Nanobody design against an archaeal KEOPS complex subunit

The starting design is a nanobody lying along an exposed strand of its target, a KEOPS complex subunit from a Nitrososphaeria archaeon. All structures and binding effects here are computed predictions, not experimental measurements.

Target sequence: MRASASIRIKFCSEEEARSILRAVEPDNAPLPPGLSIEATLDGSTLSFEVLCDRGPESLLSTIDDLLSSIQLAEKTICKRAAKV

Starting nanobody: QVQLVETGGGLVQAGGSLRLSCAASGRTSGIDTMAWFRQAPGTEREFVALIKRNGYKLYADSVKGRFVISRDNDKNMAYLQMNSLKSEDTAIYYCGAKGYDPDADRVSPDAYDYWGQGTQVTVSS

This is the structural model for those sequences.
């Protein structure tokens, strides 16, 4: 069963978006079987299209890992001065 | 040393399609990223799309949904299928290649170690 998701995130700057992209791009290891990832960079916005033909649970796990990596990279790179 | 040769450029009407090819030869085992950039007169080289050895792809927003990058790792080929072409796509298209470097800014032309000679794409209205 194929499942797909689209994720779009706007960052505080183009420089942040490019830095986050470098931090979360897959390394040179093979992607898990049935998984494909495409990204799009539009200024300060990153979009990811994730396709998984092994079903929705595998897709959700991949999305969770991606979002966690983005969150960690953002805290390291774009140190948000304002506390909420 | 790696040599890159682009083919497939030409003149095409707006709305048409072209397929570009990039052949890599030489010490190709170290190549991780192959990418397409383009340059119109009076502008800097602009990122179009890249593909890593593992199949991960990145597109510029301006071409997303119209262009499809692909590669054949066994033949050391990269391809750019260009559909729904617009006059704004007119440029010299360059193939670039880079070894594995997790810190590289792969949308910057400065990150790439090897370049082809370029192939002209002209889209007429």

Numbering is sequential along each chain rather than by an antibody scheme. The binder's CDR2 pairs backbone to backbone with the target strand at I37, A39 and L41, and reaches the target loop from E25 to L31. CDR3 meets that loop and a target helix, where binder D105 forms salt bridges with R18 and R22. Each step makes replacements in the best binder so far, the parent.

Step 1. Problem: In CDR2, Y56 hydrogen-bonds to target E25 and lies against P26, I37 and A39, while L58 touches target L21, A39 and T40. In CDR3, Y100 rests on target D27 and N28. What do Y56W, L58M and Y100I do? Solution: Predicted affinity is far lower, and the parent stays. No reliable binding arrangement emerges, perhaps because three fitted side chains change shape at once.

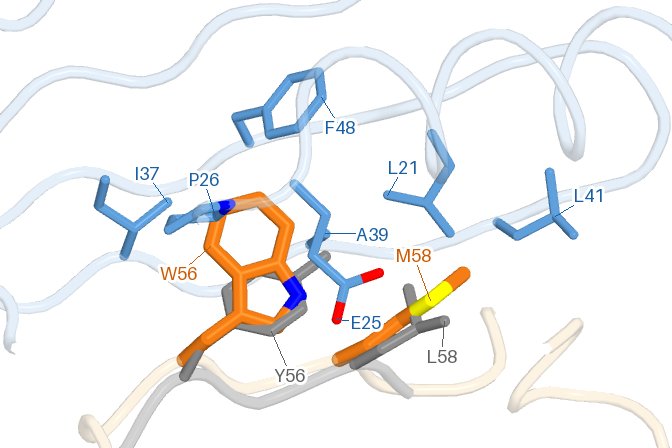
Y56W and L58M near target L21, E25, P26, I37 and A39, with old side chains gray, new ones orange and target residues blue. These views use one predicted model apiece and draw its polar contacts as dashes; the text counts only contacts that most of the models share.

Step 2. Problem: K57 and Y59 pair with the target strand's backbone, flanking L58 and its contacts with target L21, A39 and T40. Y100 meets the target loop. How do K57Y, L58Y, Y59N and Y100V fare? Solution: The set is computed to be strongly unfavorable. The variant cannot be placed with confidence; changing three consecutive side chains may disturb the strand pairing.

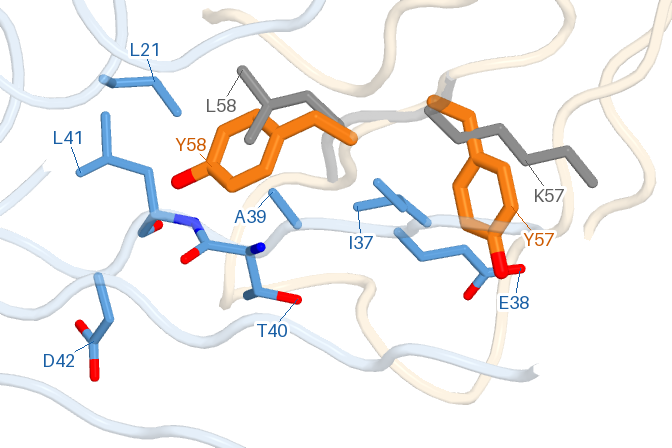
K57Y and L58Y, laid onto the parent's pose, beside target L21 and I37 through D42.

Step 3. Problem: In CDR3, R106 forms a salt bridge with target E25, V107 touches target R18 and L41, and S108 grazes R18. What follows from R106K, V107L and S108D? Solution: Predicted affinity is higher, and this becomes the parent. K106 keeps the bridge and lies against E25, L107 touches R18 but not L41, and D108 only grazes R18. Binder K52 also bridges to E25, while Y56 loses its hydrogen bond there. Better charge pairing may help, though no replacement is tested alone.

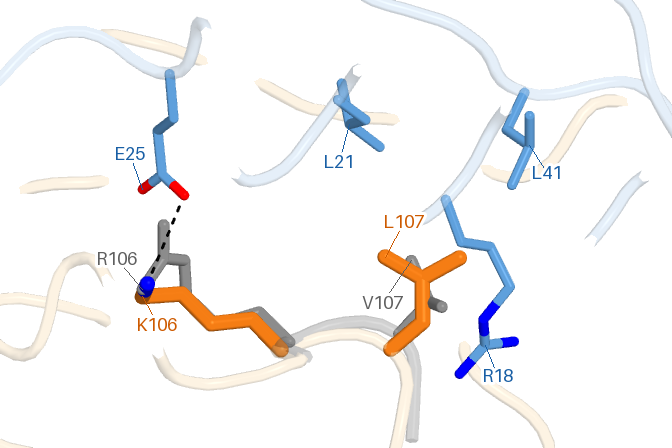
V107L and R106K with target R18, L21, E25 and L41.

Step 4. Problem: Y56 covers target E25, P26, I37 and A39; Y59 pairs with the strand and touches target E38; Y100 meets the loop; L107 touches target R18. What about Y56Q, Y59D, Y100H and L107S? Solution: Predicted affinity falls steeply, and no dependable pose remains. Smaller, more polar side chains probably give up nonpolar contact, and D59 could repel target E38.

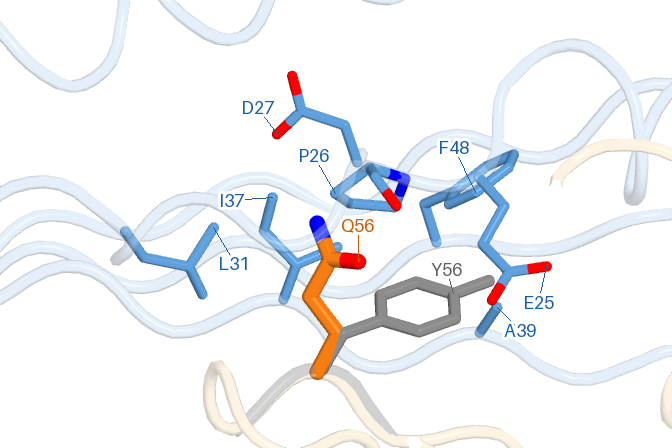
Y56Q, laid onto the parent's pose, near target E25, P26, I37 and A39.

Step 5. Problem: In CDR2, N54 hydrogen-bonds to the backbone of target D27 and A29, and G55 brushes target I37. L107 touches target R18, which D108 grazes. Do N54D, G55S, L107T and D108T help or hurt? Solution: They are computed to be highly unfavorable. S55 gains contact with target L31 and S36 and a backbone bond to I37, and T107 hydrogen-bonds to R18. However, D54 and T108 make no lasting contact, and binder K52 loses its bridge. Aspartate lacks asparagine's side-chain hydrogen-bond donor, which may explain the loosened hold on the loop.

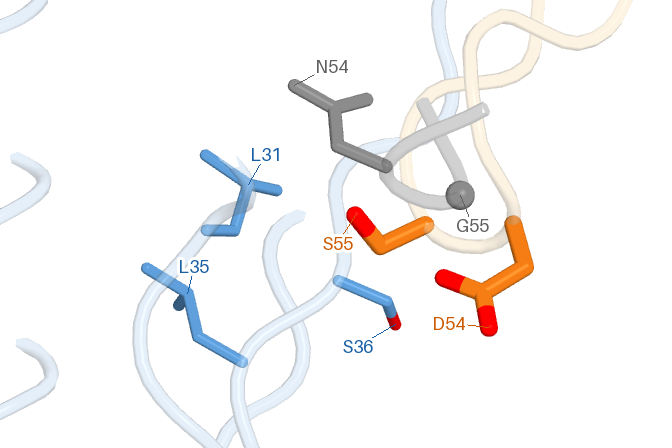
N54D and G55S near target L31, L35 and S36, with the old binder laid onto the new pose.

Step 6. Problem: N54 holds the target loop's backbone, and A104 in CDR3 just reaches target R22. What is the effect of N54G and A104D? Solution: Predicted affinity is much lower. G54 makes a backbone bond to target L31 in place of the bonds to D27 and A29, D104 remains peripheral, and the K52 bridge disappears. The missing amide is again a plausible cause.

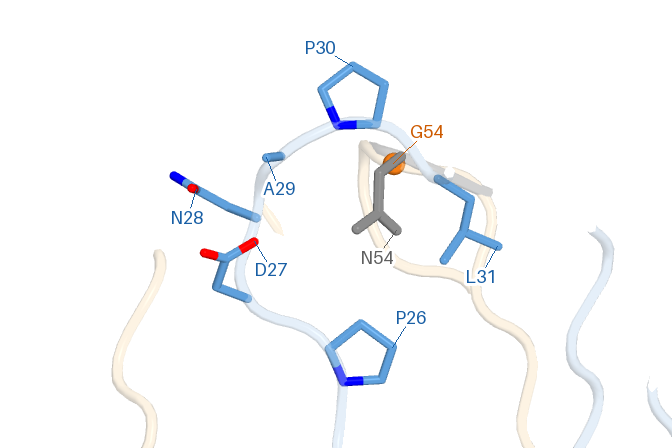
N54G beside the target loop from P26 to L31.

Step 7. Problem: Y59 bonds through its backbone to target A39 and L41, and L107 leans on target R18. What happens with Y59P and L107D? Solution: The pair is computed to be very unfavorable, with no trustworthy pose. Proline has no backbone NH and probably disrupts strand pairing, while aspartate removes leucine's nonpolar surface.

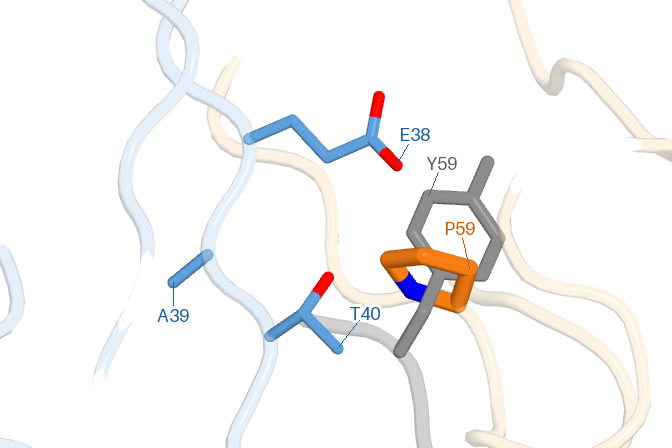
Y59P opposite target E38, A39 and T40.

Step 8. Problem: Binder D32 in CDR1 skims target N28, and A104 skims target R22. Y56 sits between the target's loop and strand, and L107 against its R18. How do D32N, Y56W, A104L and L107F compare? Solution: Predicted affinity drops sharply, and the binder's placement becomes uncertain. The larger side chains may crowd the interface, but their effects cannot be separated.

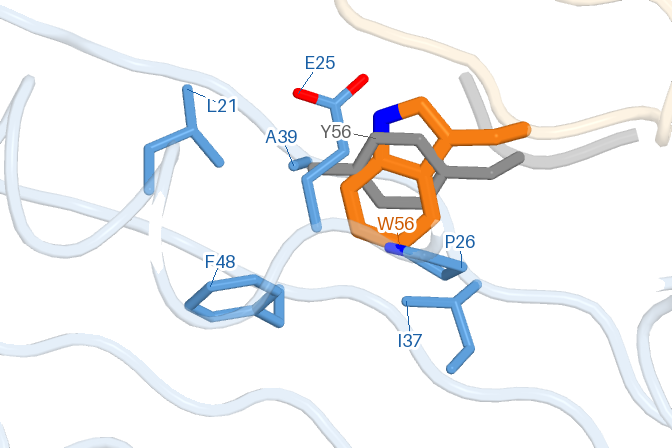
Y56W among target L21, E25, P26, I37, A39 and F48.

Step 9. Problem: Y56 covers target E25, P26, I37 and A39. In CDR3, D101 has no regular partner, D103 grazes target R22, and K106 bridges to target E25. What comes of Y56F, D101S, D103N and K106P? Solution: The combination is computed to be markedly unfavorable. F56 keeps the ring's contacts, and S101 and N103 remain marginal. P106 touches R22, but both lysine bridges to E25, from 106 and 52, are gone. Leaving that acid without a positive partner is a likely cost.

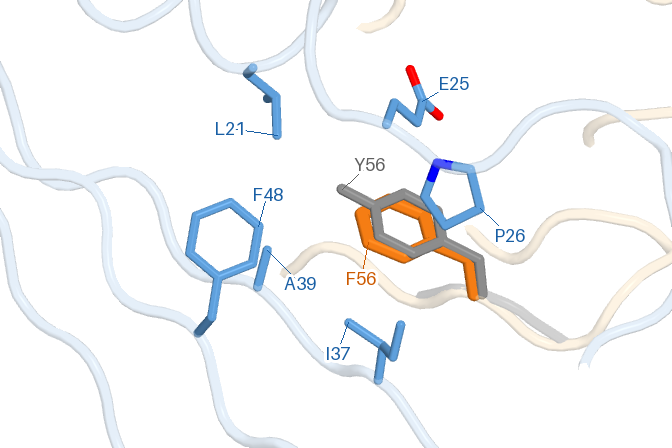
Y56F among target L21, E25, P26, I37, A39 and F48.

Step 10. Problem: Y56 spans the target's loop and strand, A104 brushes target R22, and L107 touches target R18, with D108 at its edge. What do Y56H, A104L, L107M and D108E yield? Solution: Predicted affinity is far below the parent's, and no convincing complex forms. Histidine's smaller, more polar ring may cover target P26, I37 and A39 poorly.

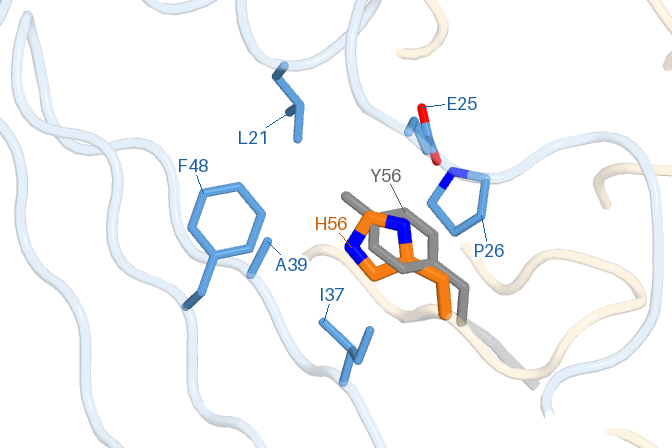
Y56H near target E25, P26, I37 and A39.

Step 11. Problem: Binder D32 and G55 lightly touch target N28 and I37, respectively. N54 bonds to the target loop and Y59 to the strand. How do D32G, N54V, G55F and Y59S turn out? Solution: They are computed to be strongly unfavorable, leaving the pose unresolved. Valine cannot make the amide's hydrogen bonds, and phenylalanine may strain a turn suited to glycine.

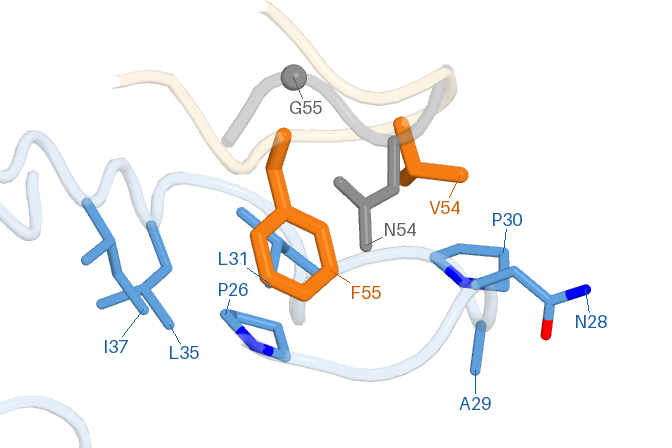
N54V and G55F, laid onto the parent's pose, near target N28, A29, L31 and I37.

Step 12. Problem: K52 in CDR2 lies against target E25 and forms a salt bridge with it, while A104 grazes target R22. What do K52A and A104K do? Solution: Predicted affinity is higher, giving a new parent. A52 touches target D27, K104 stays peripheral, and Y56 regains its hydrogen bond to E25. N54 shifts a hydrogen bond from D27 to target P26 and now rests on D27, which Y100 leaves. With K106 still serving E25, K52 appears dispensable, so its lost bridge alone is a poor explanation for steps 5, 6 and 9.

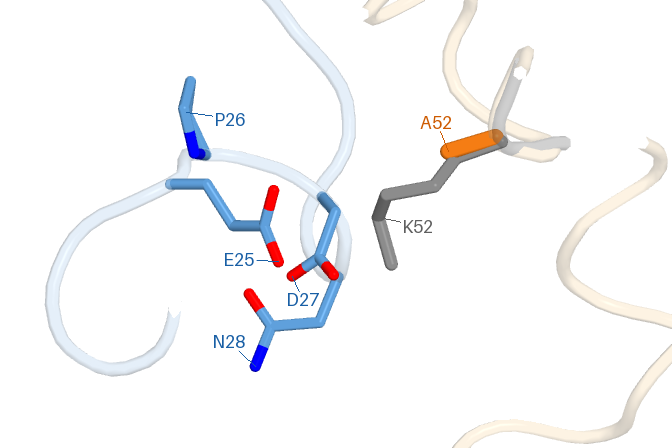
K52A beside target E25, P26, D27 and N28.

Step 13. Problem: Y56 hydrogen-bonds to target E25 and contacts P26, D27, I37 and A39; L107 touches target R18. What results from Y56T and L107I? Solution: Predicted affinity is much lower, with no settled pose. Since valine and leucine both work at 107, suspicion falls on threonine, which has a hydroxyl but lacks tyrosine's reach.

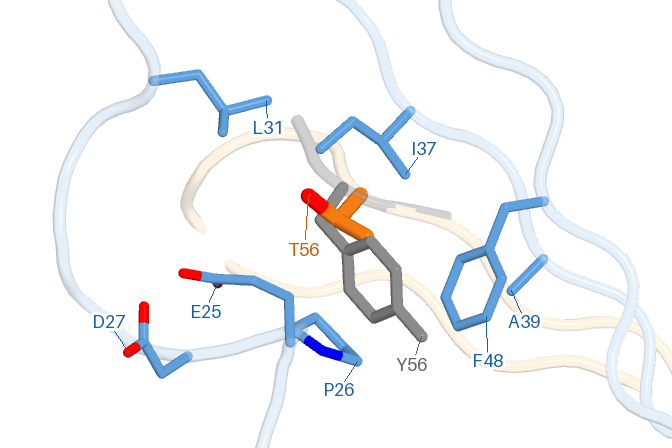
Y56T near target E25, P26, D27, I37 and A39.

Step 14. Problem: Y59 touches target E38 and now pairs only with A39. In CDR3, K98 has no stable partner, D103 skims target R22, and K106 bridges to target E25 and D27. How do Y59F, K98M, D103R and K106R fare? Solution: The set is computed to be favorable and becomes the parent. F59 keeps the same contacts, M98 and R103 remain marginal, and R106 bridges only to E25. N54 returns its hydrogen bond from target P26 to D27, and Y100 touches D27 again as A52 and N54 stop resting on it. The hydroxyl at 59 seems unnecessary, but the contacts do not clearly explain the gain.

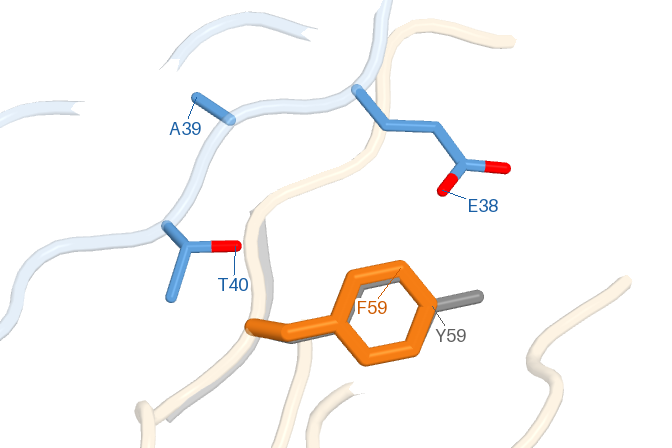
Y59F opposite target E38, A39 and T40.

Step 15. Problem: Y56 and R106 both engage target E25, by a hydrogen bond and a salt bridge. What follows from Y56N and R106W? Solution: Predicted affinity plunges, and no credible pose is found. E25 probably loses both partners, since asparagine is short and tryptophan uncharged.

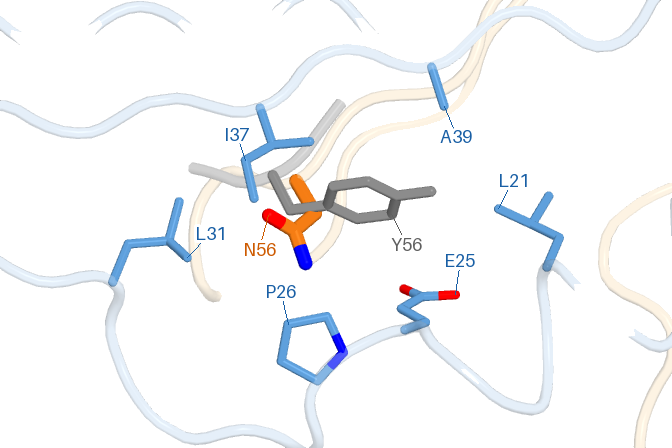
Y56N near target L21, E25, P26, I37 and A39.

Step 16. Problem: Y56 bonds to target E25 and covers P26, I37 and A39, while Y100 rests on target D27 and N28. What about Y56L and Y100S? Solution: The pair is computed to be highly unfavorable, and the binder has no well-defined position. Losing both broad rings likely removes too much contact.

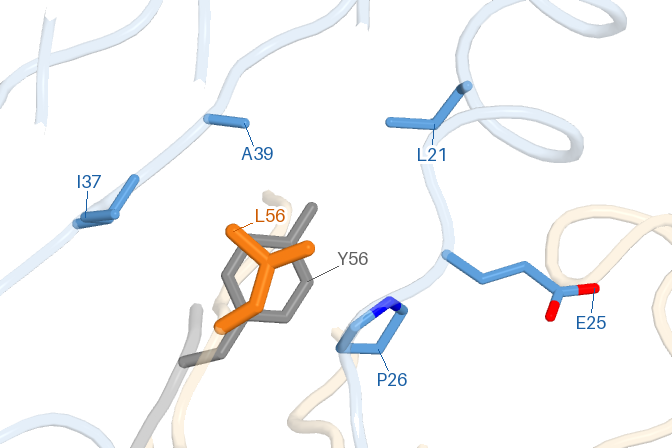
Y56L near target L21, E25, P26, I37 and A39.

The best design comes from step 14 and carries K52A, Y59F, K98M, D103R, A104K, V107L and S108D, with R106 restored. Its predicted affinity is far higher than the starting design's, and its modelled interface is moderately confident.

Final nanobody: QVQLVETGGGLVQAGGSLRLSCAASGRTSGIDTMAWFRQAPGTEREFVALIARNGYKLFADSVKGRFVISRDNDKNMAYLQMNSLKSEDTAIYYCGAMGYDPRKDRLDPDAYDYWGQGTQVTVSS

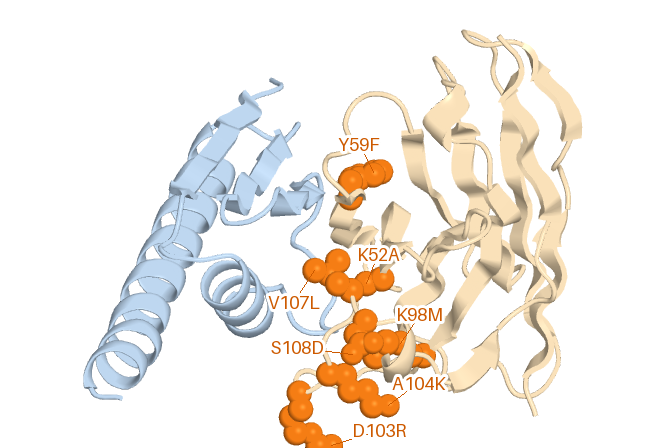
The final complex, with the target pale blue, the binder pale orange and side chains that differ from the start as orange spheres.

What does this target want? The predictions favor a CDR2 that pairs with its strand at I37 and A39, with binder L58 against target L21 and an aromatic ring at 59 beside target E38. Its loop suits an amide at binder 54 and tyrosines at 56 and 100. Target E25 favors lysine or arginine at binder 106, while a second positive partner at 52 is optional. On the helix, binder D105, never varied, pairs with target R18 and R22, and leucine or valine at 107 rests against R18.

The predictions argue against proline in the paired strand, loss of the amide at 54 or the charge at 106, and small polar residues at 59 or 107. Every variant replacing Y56 or Y100 is computed to be far less favorable, although replacements always come in groups, so these preferences remain inferences.